# Nanobody design against the KH-like domain of Der

The target was the KH-like domain of the GTPase Der from Marinobacter nauticus.

Target sequence: SKWPTNRLTAILQDAVAQHQPPMVHGRRIKLRYAHQGGSNPPVVVVHGNQVDSLPGAYKRYLENTFRKVLKVVGAPIRFEFKSGE

Starting nanobody, numbered sequentially along the chain: QVQLVESGGGLVQPGGSLRLSCAASGFTISDNPMSWVRQAPGEGFEWVSSIFIAGATLDGDSAKGRFTTSRDDAKNTLYLQMSNLQPEDTGVYYCATSKFGFGRFIAESWGQGTQVTVSS

Structure prediction before any mutation:
């Protein structure tokens, strides 16, 4: 893959430390790790609990952070958010 | 291997300014959160400021309004611009790789430091 899991997870943790996910229904959304799910196009997969409840604005914040750090602004990259494990 | 070399310290009068540099080698500076930490004579270490991987900064109470942390990724160098320096700012300033945990930045790999002395 193009990006190692530890690098993608570090970017995720950095983004969360800067701006935590909102509470939804009194519960904290937890984002645990990220990895690459494909390469043509690149896919960044974010795992956590309750990610179905993330507001669209927060998803855009994460996506923009990844695009900025990975230097892929203006290039196709896909994001997937998966609940559980 | 990972090396961090601080420079730019010196003797200044109160109210003066200094810019510290931290040249990094053996790793890419923008892949890590980075921190400035200082130690006054006979004291423990004090966190000064940090920069996130994405480039935003977080300042400790001693730095707010007076110090600015920045990073030049092309030169693999971290900077601390200090203004309105006071005798209480005297100490050895270190740059460090860091991680965010337990609500704070935790320094991991350190440079050897650069001396800042603020005296009349």
């Amino acid at each position: 893959s193009k990006w190692p899991t530890n690098r993608l997870t570090a970017i995720l943790q950095d983004a969360v430390a800067q701006h935590q996910p909102p509470m939804v229904h009194g519960r904290r959304i937890k984002l645990r790790y990220a990895h690459q799910g494909g390469s043509n196009p690149p896919v960044v997969v974010v795992h956590g609990n309750q990610v179905d409840s993330l507001p669209g604005a927060y998803k855009r914040y994460l996506e923009n952070t990844f695009r900025k750090v990975l230097k892929v602004v203006g290039a196709p990259i896909r994001f997937e958010f998966k609940s559980g494990e | 291997q990972v090396q961090l070399v601080e420079s730019g310290g010196g003797l200044v009068q109160p109210g003066g300014s200094l810019r510290l540099s931290c040249a990094a080698s053996g790793f890419t500076i923008s892949d890590n959160p980075m921190s400035w930490v200082r130690q006054a004579p006979g004291e423990g270490f004090e966190w000064v400021s940090s920069i996130f991987i994405a480039g935003a900064t977080l300042d400790g109470d001693s730095a707010k309004g007076r110090f600015t942390t920045s990073r030049d990724d092309a030169k693999n160098t971290l900077y601390l611009q200090m203004s309105n320096l006071q005798p209480e700012d005297t100490g050895v300033y270190y740059c460090a790789t860091s991680k965010f945990g337990f609500g704070r930045f935790i320094a991991e790999s350190w440079g050897q430091g650069t001396q800042v002395t603020v005296s009349s």

All structures and binding outcomes here were predicted by computation, and none was measured experimentally.

## Step 1: A54F

The change A54F, in the binder's CDR2, was strongly disfavored by the calculation. In the template, meaning the best design so far, Ala54 made backbone hydrogen bonds with target Asp14 and Lys68. With phenylalanine, the model could not place the nanobody reliably. A rigid ring may have been hard to fit so close to the target's helices.

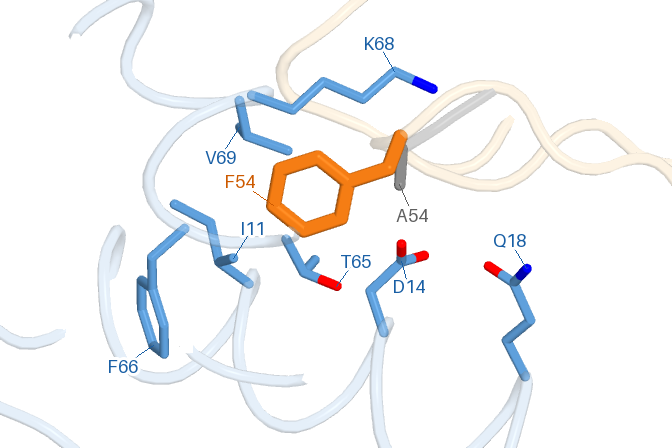
A54F laid onto the template's pose near target Asp14, Thr65 and Lys68, with the old side chain gray, the new one orange and target residues blue. The close-ups each come from a single predicted structure, whose polar contacts are dashed; the text follows the consensus of the predictions, so the two can differ.

## Step 2: P33S, A54M and F100W

Predicted affinity fell sharply with P33S, A54M and F100W together. Binder Pro33 in CDR1 had only grazed target Asp14, Ala54 had supplied its backbone hydrogen bonds, and Phe100 in CDR3 had rested against target Ala17. The variant had no dependable binding geometry. With all three loops altered at once, no single change could be blamed.

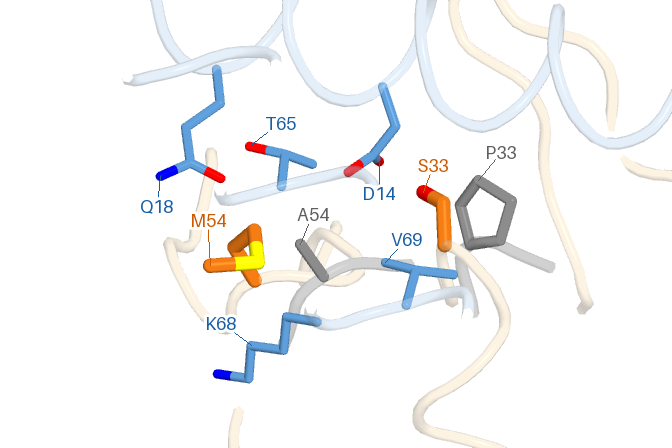
A54M and P33S, with target Asp14, Gln18, Thr65 and Lys68.

## Step 3: I53E

I53E ranked far lower than the template. Binder Ile53 in CDR2 had packed against target Ala10, Asp14 and Val69 and made a backbone hydrogen bond with Asp14. Glutamate left the docking uncertain. It probably suited this site poorly, bringing a negative charge to a partly nonpolar patch beside an acidic residue.

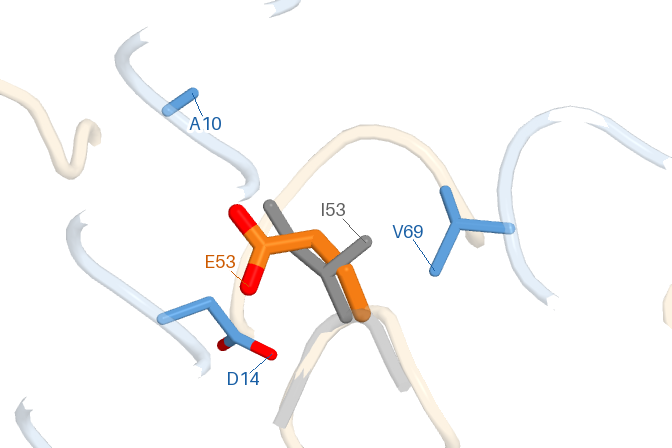
I53E on the template's pose, beside target Ala10, Asp14 and Val69.

## Step 4: A107F

A107F, in CDR3, was computed to be highly unfavorable. Binder Ala107 had no consistent contact with the target, yet replacing it cost the model its confidence in the complex. The contacts did not explain this result.

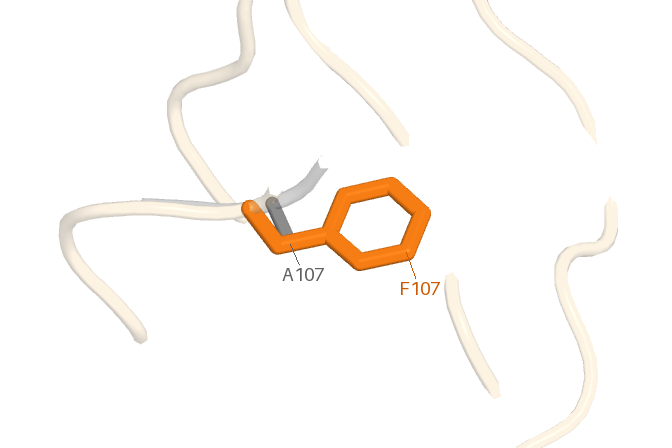
A107F on the template's pose, with no target residue close enough to be drawn.

## Step 5: D31K, P33I and I53V

Combining D31K, P33I and I53V caused a large decrease in predicted affinity, and no reliable complex emerged. Binder Asp31 in CDR1 had formed a salt bridge with target Arg7, a residue lysine would be expected to repel. Valine shortened the side chain that had packed on target Ala10 and Val69, while isoleucine added bulk at position 33. Any of these could have contributed.

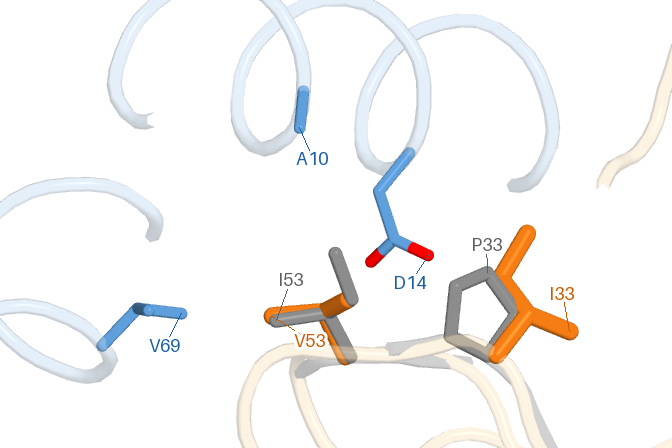
I53V and P33I on the template's pose, near target Ala10, Asp14 and Val69.

## Step 6: P33V

The calculation strongly disfavored P33V on its own. Binder Pro33 had made only marginal contact with target Asp14, but the valine variant could not be docked with confidence. So faint a contact hardly accounted for the loss, and an effect on the shape of CDR1 was one possibility.

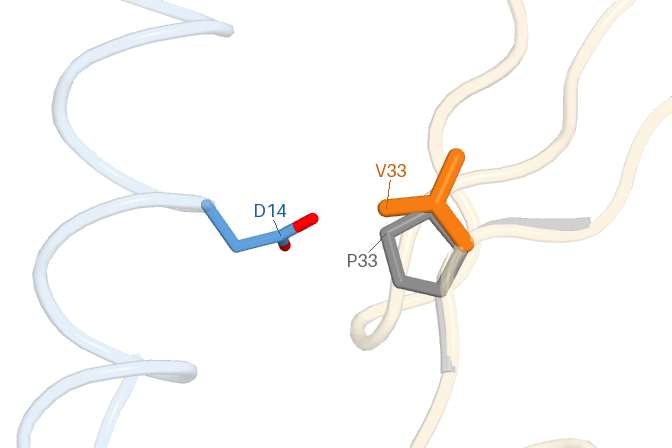
P33V on the template's pose, next to target Asp14.

## Step 7: D31S

With D31S, predicted affinity dropped steeply. The salt bridge from binder Asp31 to target Arg7 required a negative charge, which serine lacks, and the variant's placement became uncertain. This suggested that the charge pair helped anchor the starting design.

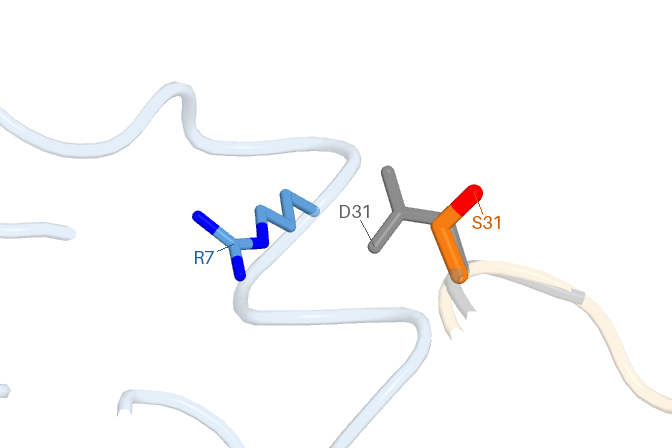
D31S on the template's pose, with target Arg7.

## Step 8: F52L, I53Y and F100L

The variant carrying F52L, I53Y and F100L ranked much lower. Binder Phe52 in CDR2 had lain against target Asp14, Ala17 and Gln18, Ile53 against Ala10, Asp14 and Val69, and Phe100 against Ala17. The design's main packing side chains were thus reshaped together, and no trustworthy pose remained. Their separate effects could not be untangled.

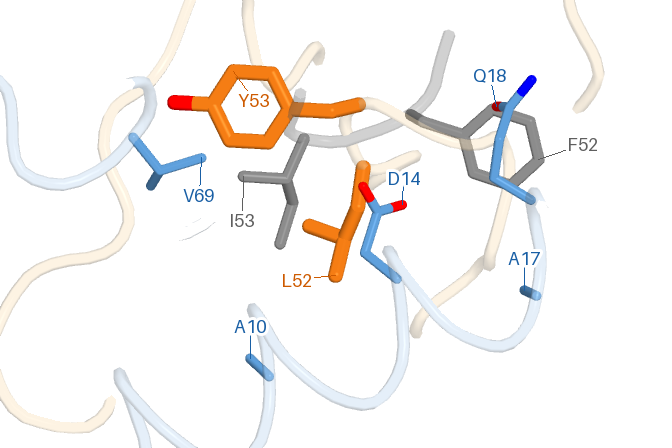
I53Y and F52L, with target Ala10, Asp14, Ala17, Gln18 and Val69.

## Step 9: P33S, F52S and A54E

Together, P33S, F52S and A54E were computed to be very unfavorable, and the model settled on no clear complex. Besides replacing the binder's proline, they removed the ring that had covered target Asp14, Ala17 and Gln18 and put an acid at position 54, close to Asp14. Lost packing and charge repulsion were both plausible, though neither was isolated.

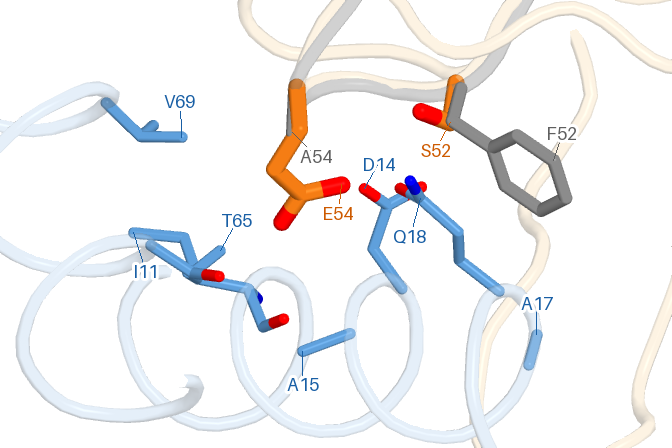
A54E and F52S on the template's pose, near target Asp14, Ala17, Gln18 and Thr65.

## Step 10: D31P

D31P brought a large fall in predicted affinity. Proline could not reproduce the salt bridge between binder Asp31 and target Arg7, and no convincing pose was found. As with serine, the missing charge was a likely cause, although proline may also have constrained the CDR1 backbone.

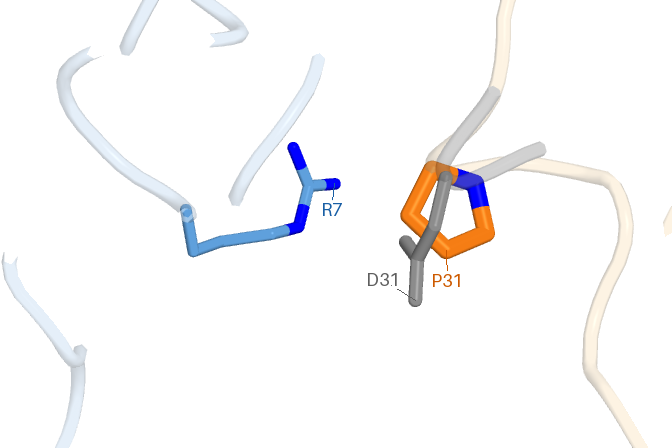
D31P, with target Arg7.

## Step 11: P33S, F52L and A107F

Predicted affinity rose with P33S, F52L and A107F, and this variant became the template. Binder Ser33 skimmed target Asp14 as proline had. Leu52 kept the packing on Asp14 and Gln18 but not on Ala17, and Phe107 made no lasting target contact. Elsewhere, binder Leu58 gained packing on target Ala17 and Phe100 on Val16, while Ala54 lost its backbone hydrogen bond with Asp14.

The interface seemed to have resettled around a smaller residue 52, but no single change could take the credit. Each had appeared in a disfavored variant, A107F by itself, so their effects appeared to depend on context.

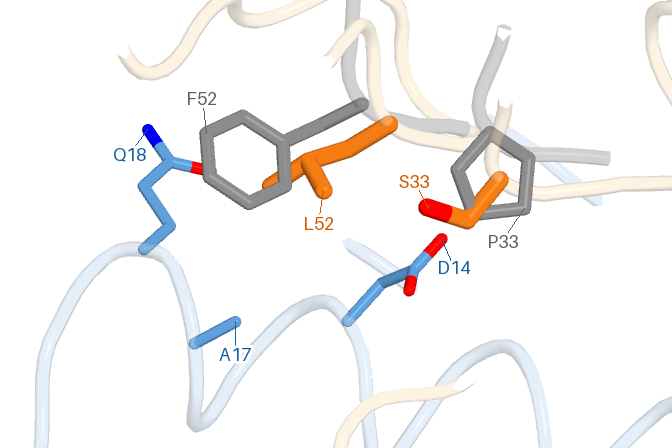
F52L and P33S, with target Asp14, Ala17 and Gln18.

## Step 12: F100Y

F100Y was favored by the calculation and was carried forward. Binder Phe100 had packed on target Val16 and Ala17. Tyrosine kept those contacts, added packing on Gln13 and formed a hydrogen bond with Gln20, in a target loop. The gain probably came from retaining a ring against the nonpolar helix surface while offering a hydroxyl to a polar neighbor.

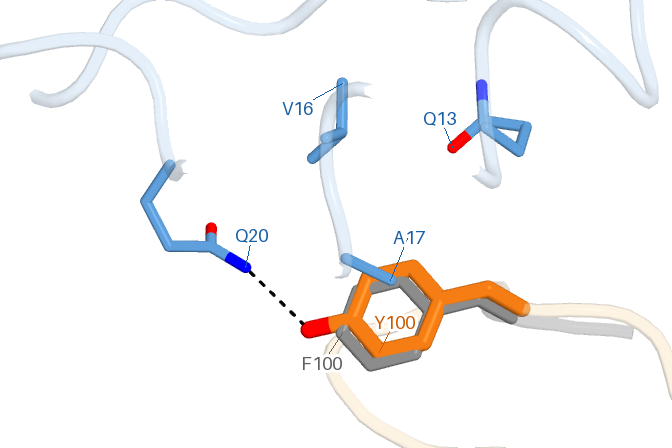
F100Y, with target Gln13, Val16, Ala17 and Gln20.

## Step 13: F105Y

F105Y, also in CDR3, ranked far below the new template. Binder residue 105 only brushed target Ala17 with either ring, so the added hydroxyl found no evident target partner. Binder Leu58 also lost the packing it had by then on target Gln18. The loss may have been indirect, and these small differences did not fully explain its size.

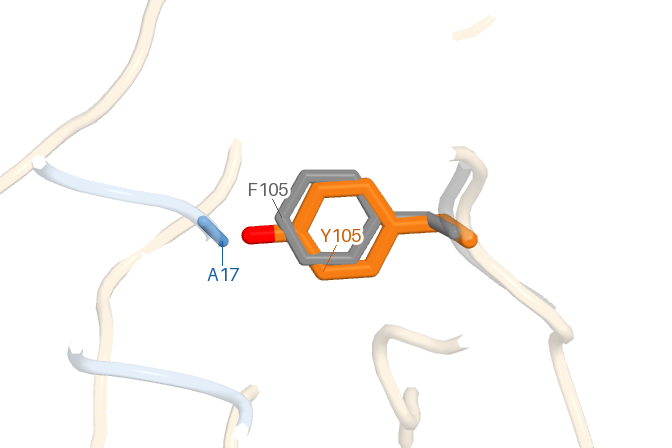
F105Y, with target Ala17.

## Step 14: L58D

Predicted affinity decreased greatly with L58D. Binder Leu58 in CDR2 had packed against target Ala17 and Gln18, whereas the aspartate variant had no well-defined position on the target. A short, charged side chain was presumably a poor cover for the methyl group of Ala17.

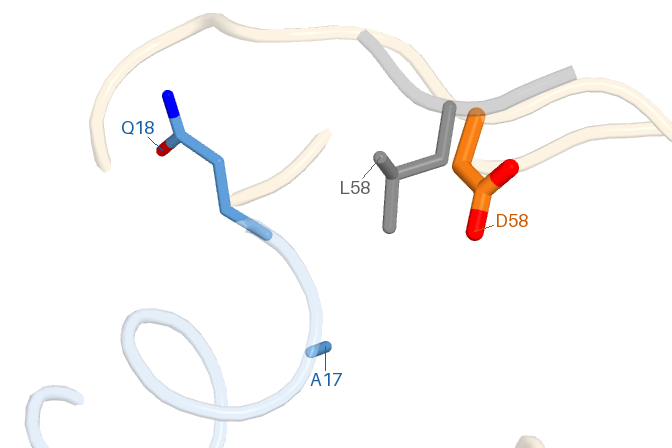
L58D, with target Ala17 and Gln18.

## Step 15: D31N

The calculation disfavored D31N, though less severely than the earlier changes at this position. In this template binder Asp31 only grazed target Arg7, and asparagine did the same. The acid may still have provided some attraction without a steady salt bridge, which would fit the lower ranking of every variant that removed it.

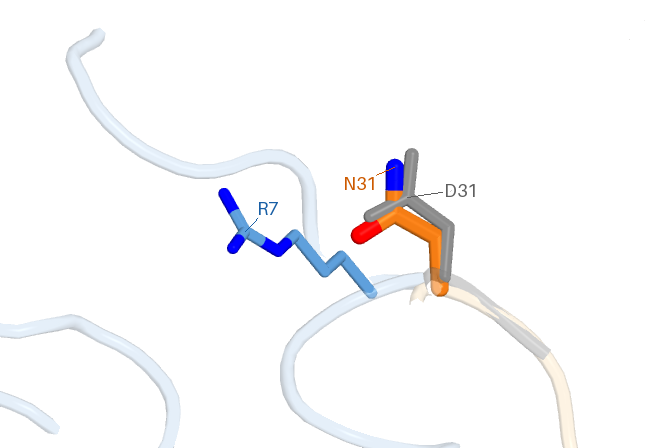
D31N, with target Arg7.

## Step 16: A54M

A54M alone increased predicted affinity and entered the template. Binder Met54 kept alanine's backbone hydrogen bond with target Lys68 and added packing on Asp14 and Thr65. Binder Leu52 regained contact with target Ala17, while Leu58 lost contact with Gln18.

Flexible, uncharged methionine may have fitted where a rigid ring had not. However, A54F was tried on a different template, and A54M had itself been part of a disfavored combination in step 2, so the benefit could depend on the surrounding residues.

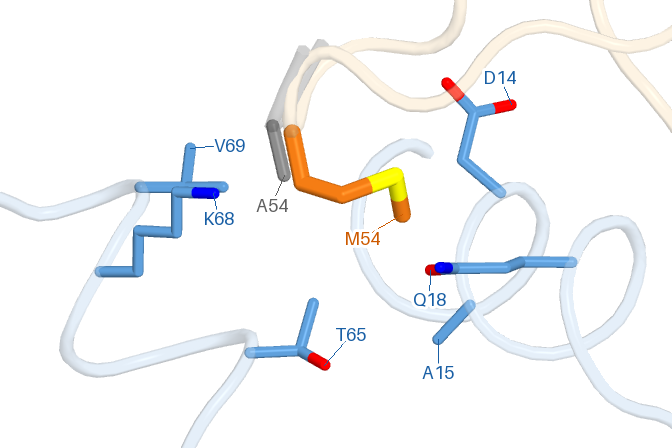
A54M, with target Asp14, Thr65, Lys68 and Val69.

## Step 17: S33A

S33A was computed to be strongly unfavorable. Binder residue 33 remained at the fringe of target Asp14, but Met54 lost its packing on Asp14, and binder Ala56 lost its packing on target Gln18. In this template, the serine hydroxyl may have helped position the neighboring CDR2, although no direct contact established that role.

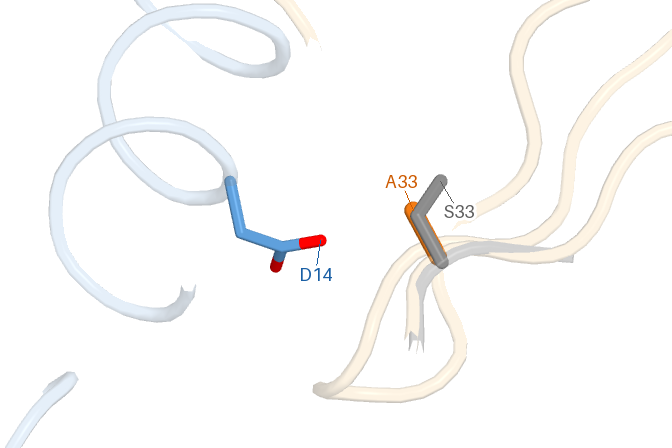
S33A, with target Asp14.

## Step 18: L52R

With L52R, the design ranked much lower. Binder Leu52 had fitted against target Asp14, Ala17 and Gln18, and arginine left the model unsure of the complex. Although a positive charge near Asp14 might look attractive, the site seemed to prefer nonpolar packing, which both leucine and phenylalanine had supplied.

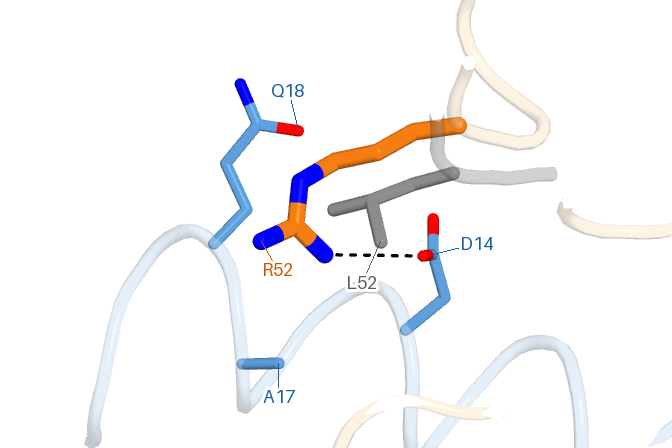
L52R, with target Asp14, Ala17 and Gln18.

## Step 19: S33R

Predicted affinity fell markedly with S33R. Binder Ser33 had lightly touched target Asp14, and arginine yielded no credible pose in which to pair with that acid. The long side chain may have crowded the interface, consistent with only proline and serine appearing here in any template.

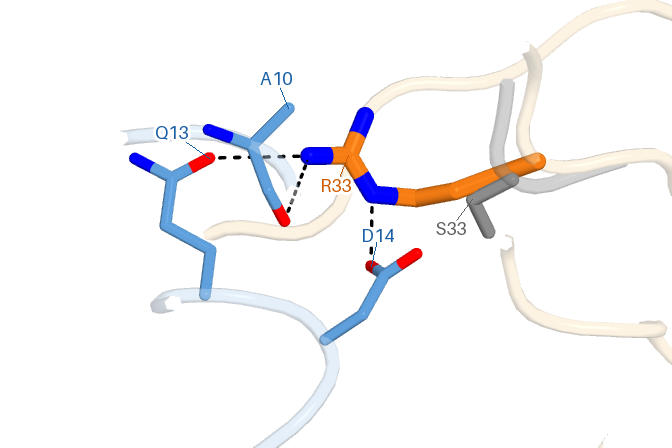
S33R, with target Ala10, Gln13 and Asp14.

## The final design

The best design was the template from step 16, carrying P33S, F52L, A54M, F100Y and A107F. It ranked far higher than the starting nanobody, and its interface was predicted with confidence.

Final sequence: QVQLVESGGGLVQPGGSLRLSCAASGFTISDNSMSWVRQAPGEGFEWVSSILIMGATLDGDSAKGRFTTSRDDAKNTLYLQMSNLQPEDTGVYYCATSKYGFGRFIFESWGQGTQVTVSS

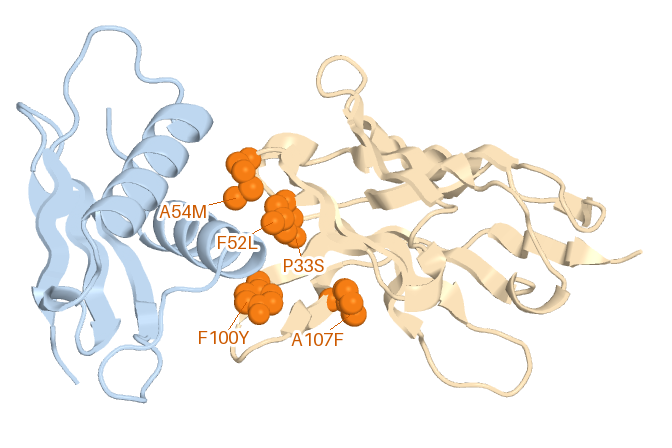
The whole final complex, with the target pale blue, the binder pale orange and side chains that differ from the start as orange spheres.

## What this target wants from a binder

The predictions favored mainly nonpolar CDR2 side chains against a helical surface centered on target Asp14, Ala17 and Gln18. Binder Leu52 packed on those residues, with Ala56 on Gln18 and Leu58 on Ala17. Branched Ile53 covered target Ala10, Ile11, Asp14 and Val69, while flexible Met54 reached Asp14 and Thr65. Backbone hydrogen bonds tied Ile53 to Asp14 and Met54 to Lys68.

In CDR3, the calculation preferred a ring with a polar tip: Tyr100 packed on target Gln13, Val16 and Ala17 and hydrogen-bonded to Gln20. In CDR1, it favored keeping acidic Asp31 near target Arg7 and, in the later templates, small, polar Ser33. Binder Phe107 was carried along without a demonstrated role of its own.

The changes to avoid, by these predictions, were charges at binder positions 52, 53 and 58, loss of the acid at 31, alanine, valine or arginine at 33, tyrosine at 105 and, at least in the starting design, phenylalanine at 54. Overall, they favored close, uncharged packing on the helices, even around acidic Asp14, supported by a few well-placed hydrogen bonds.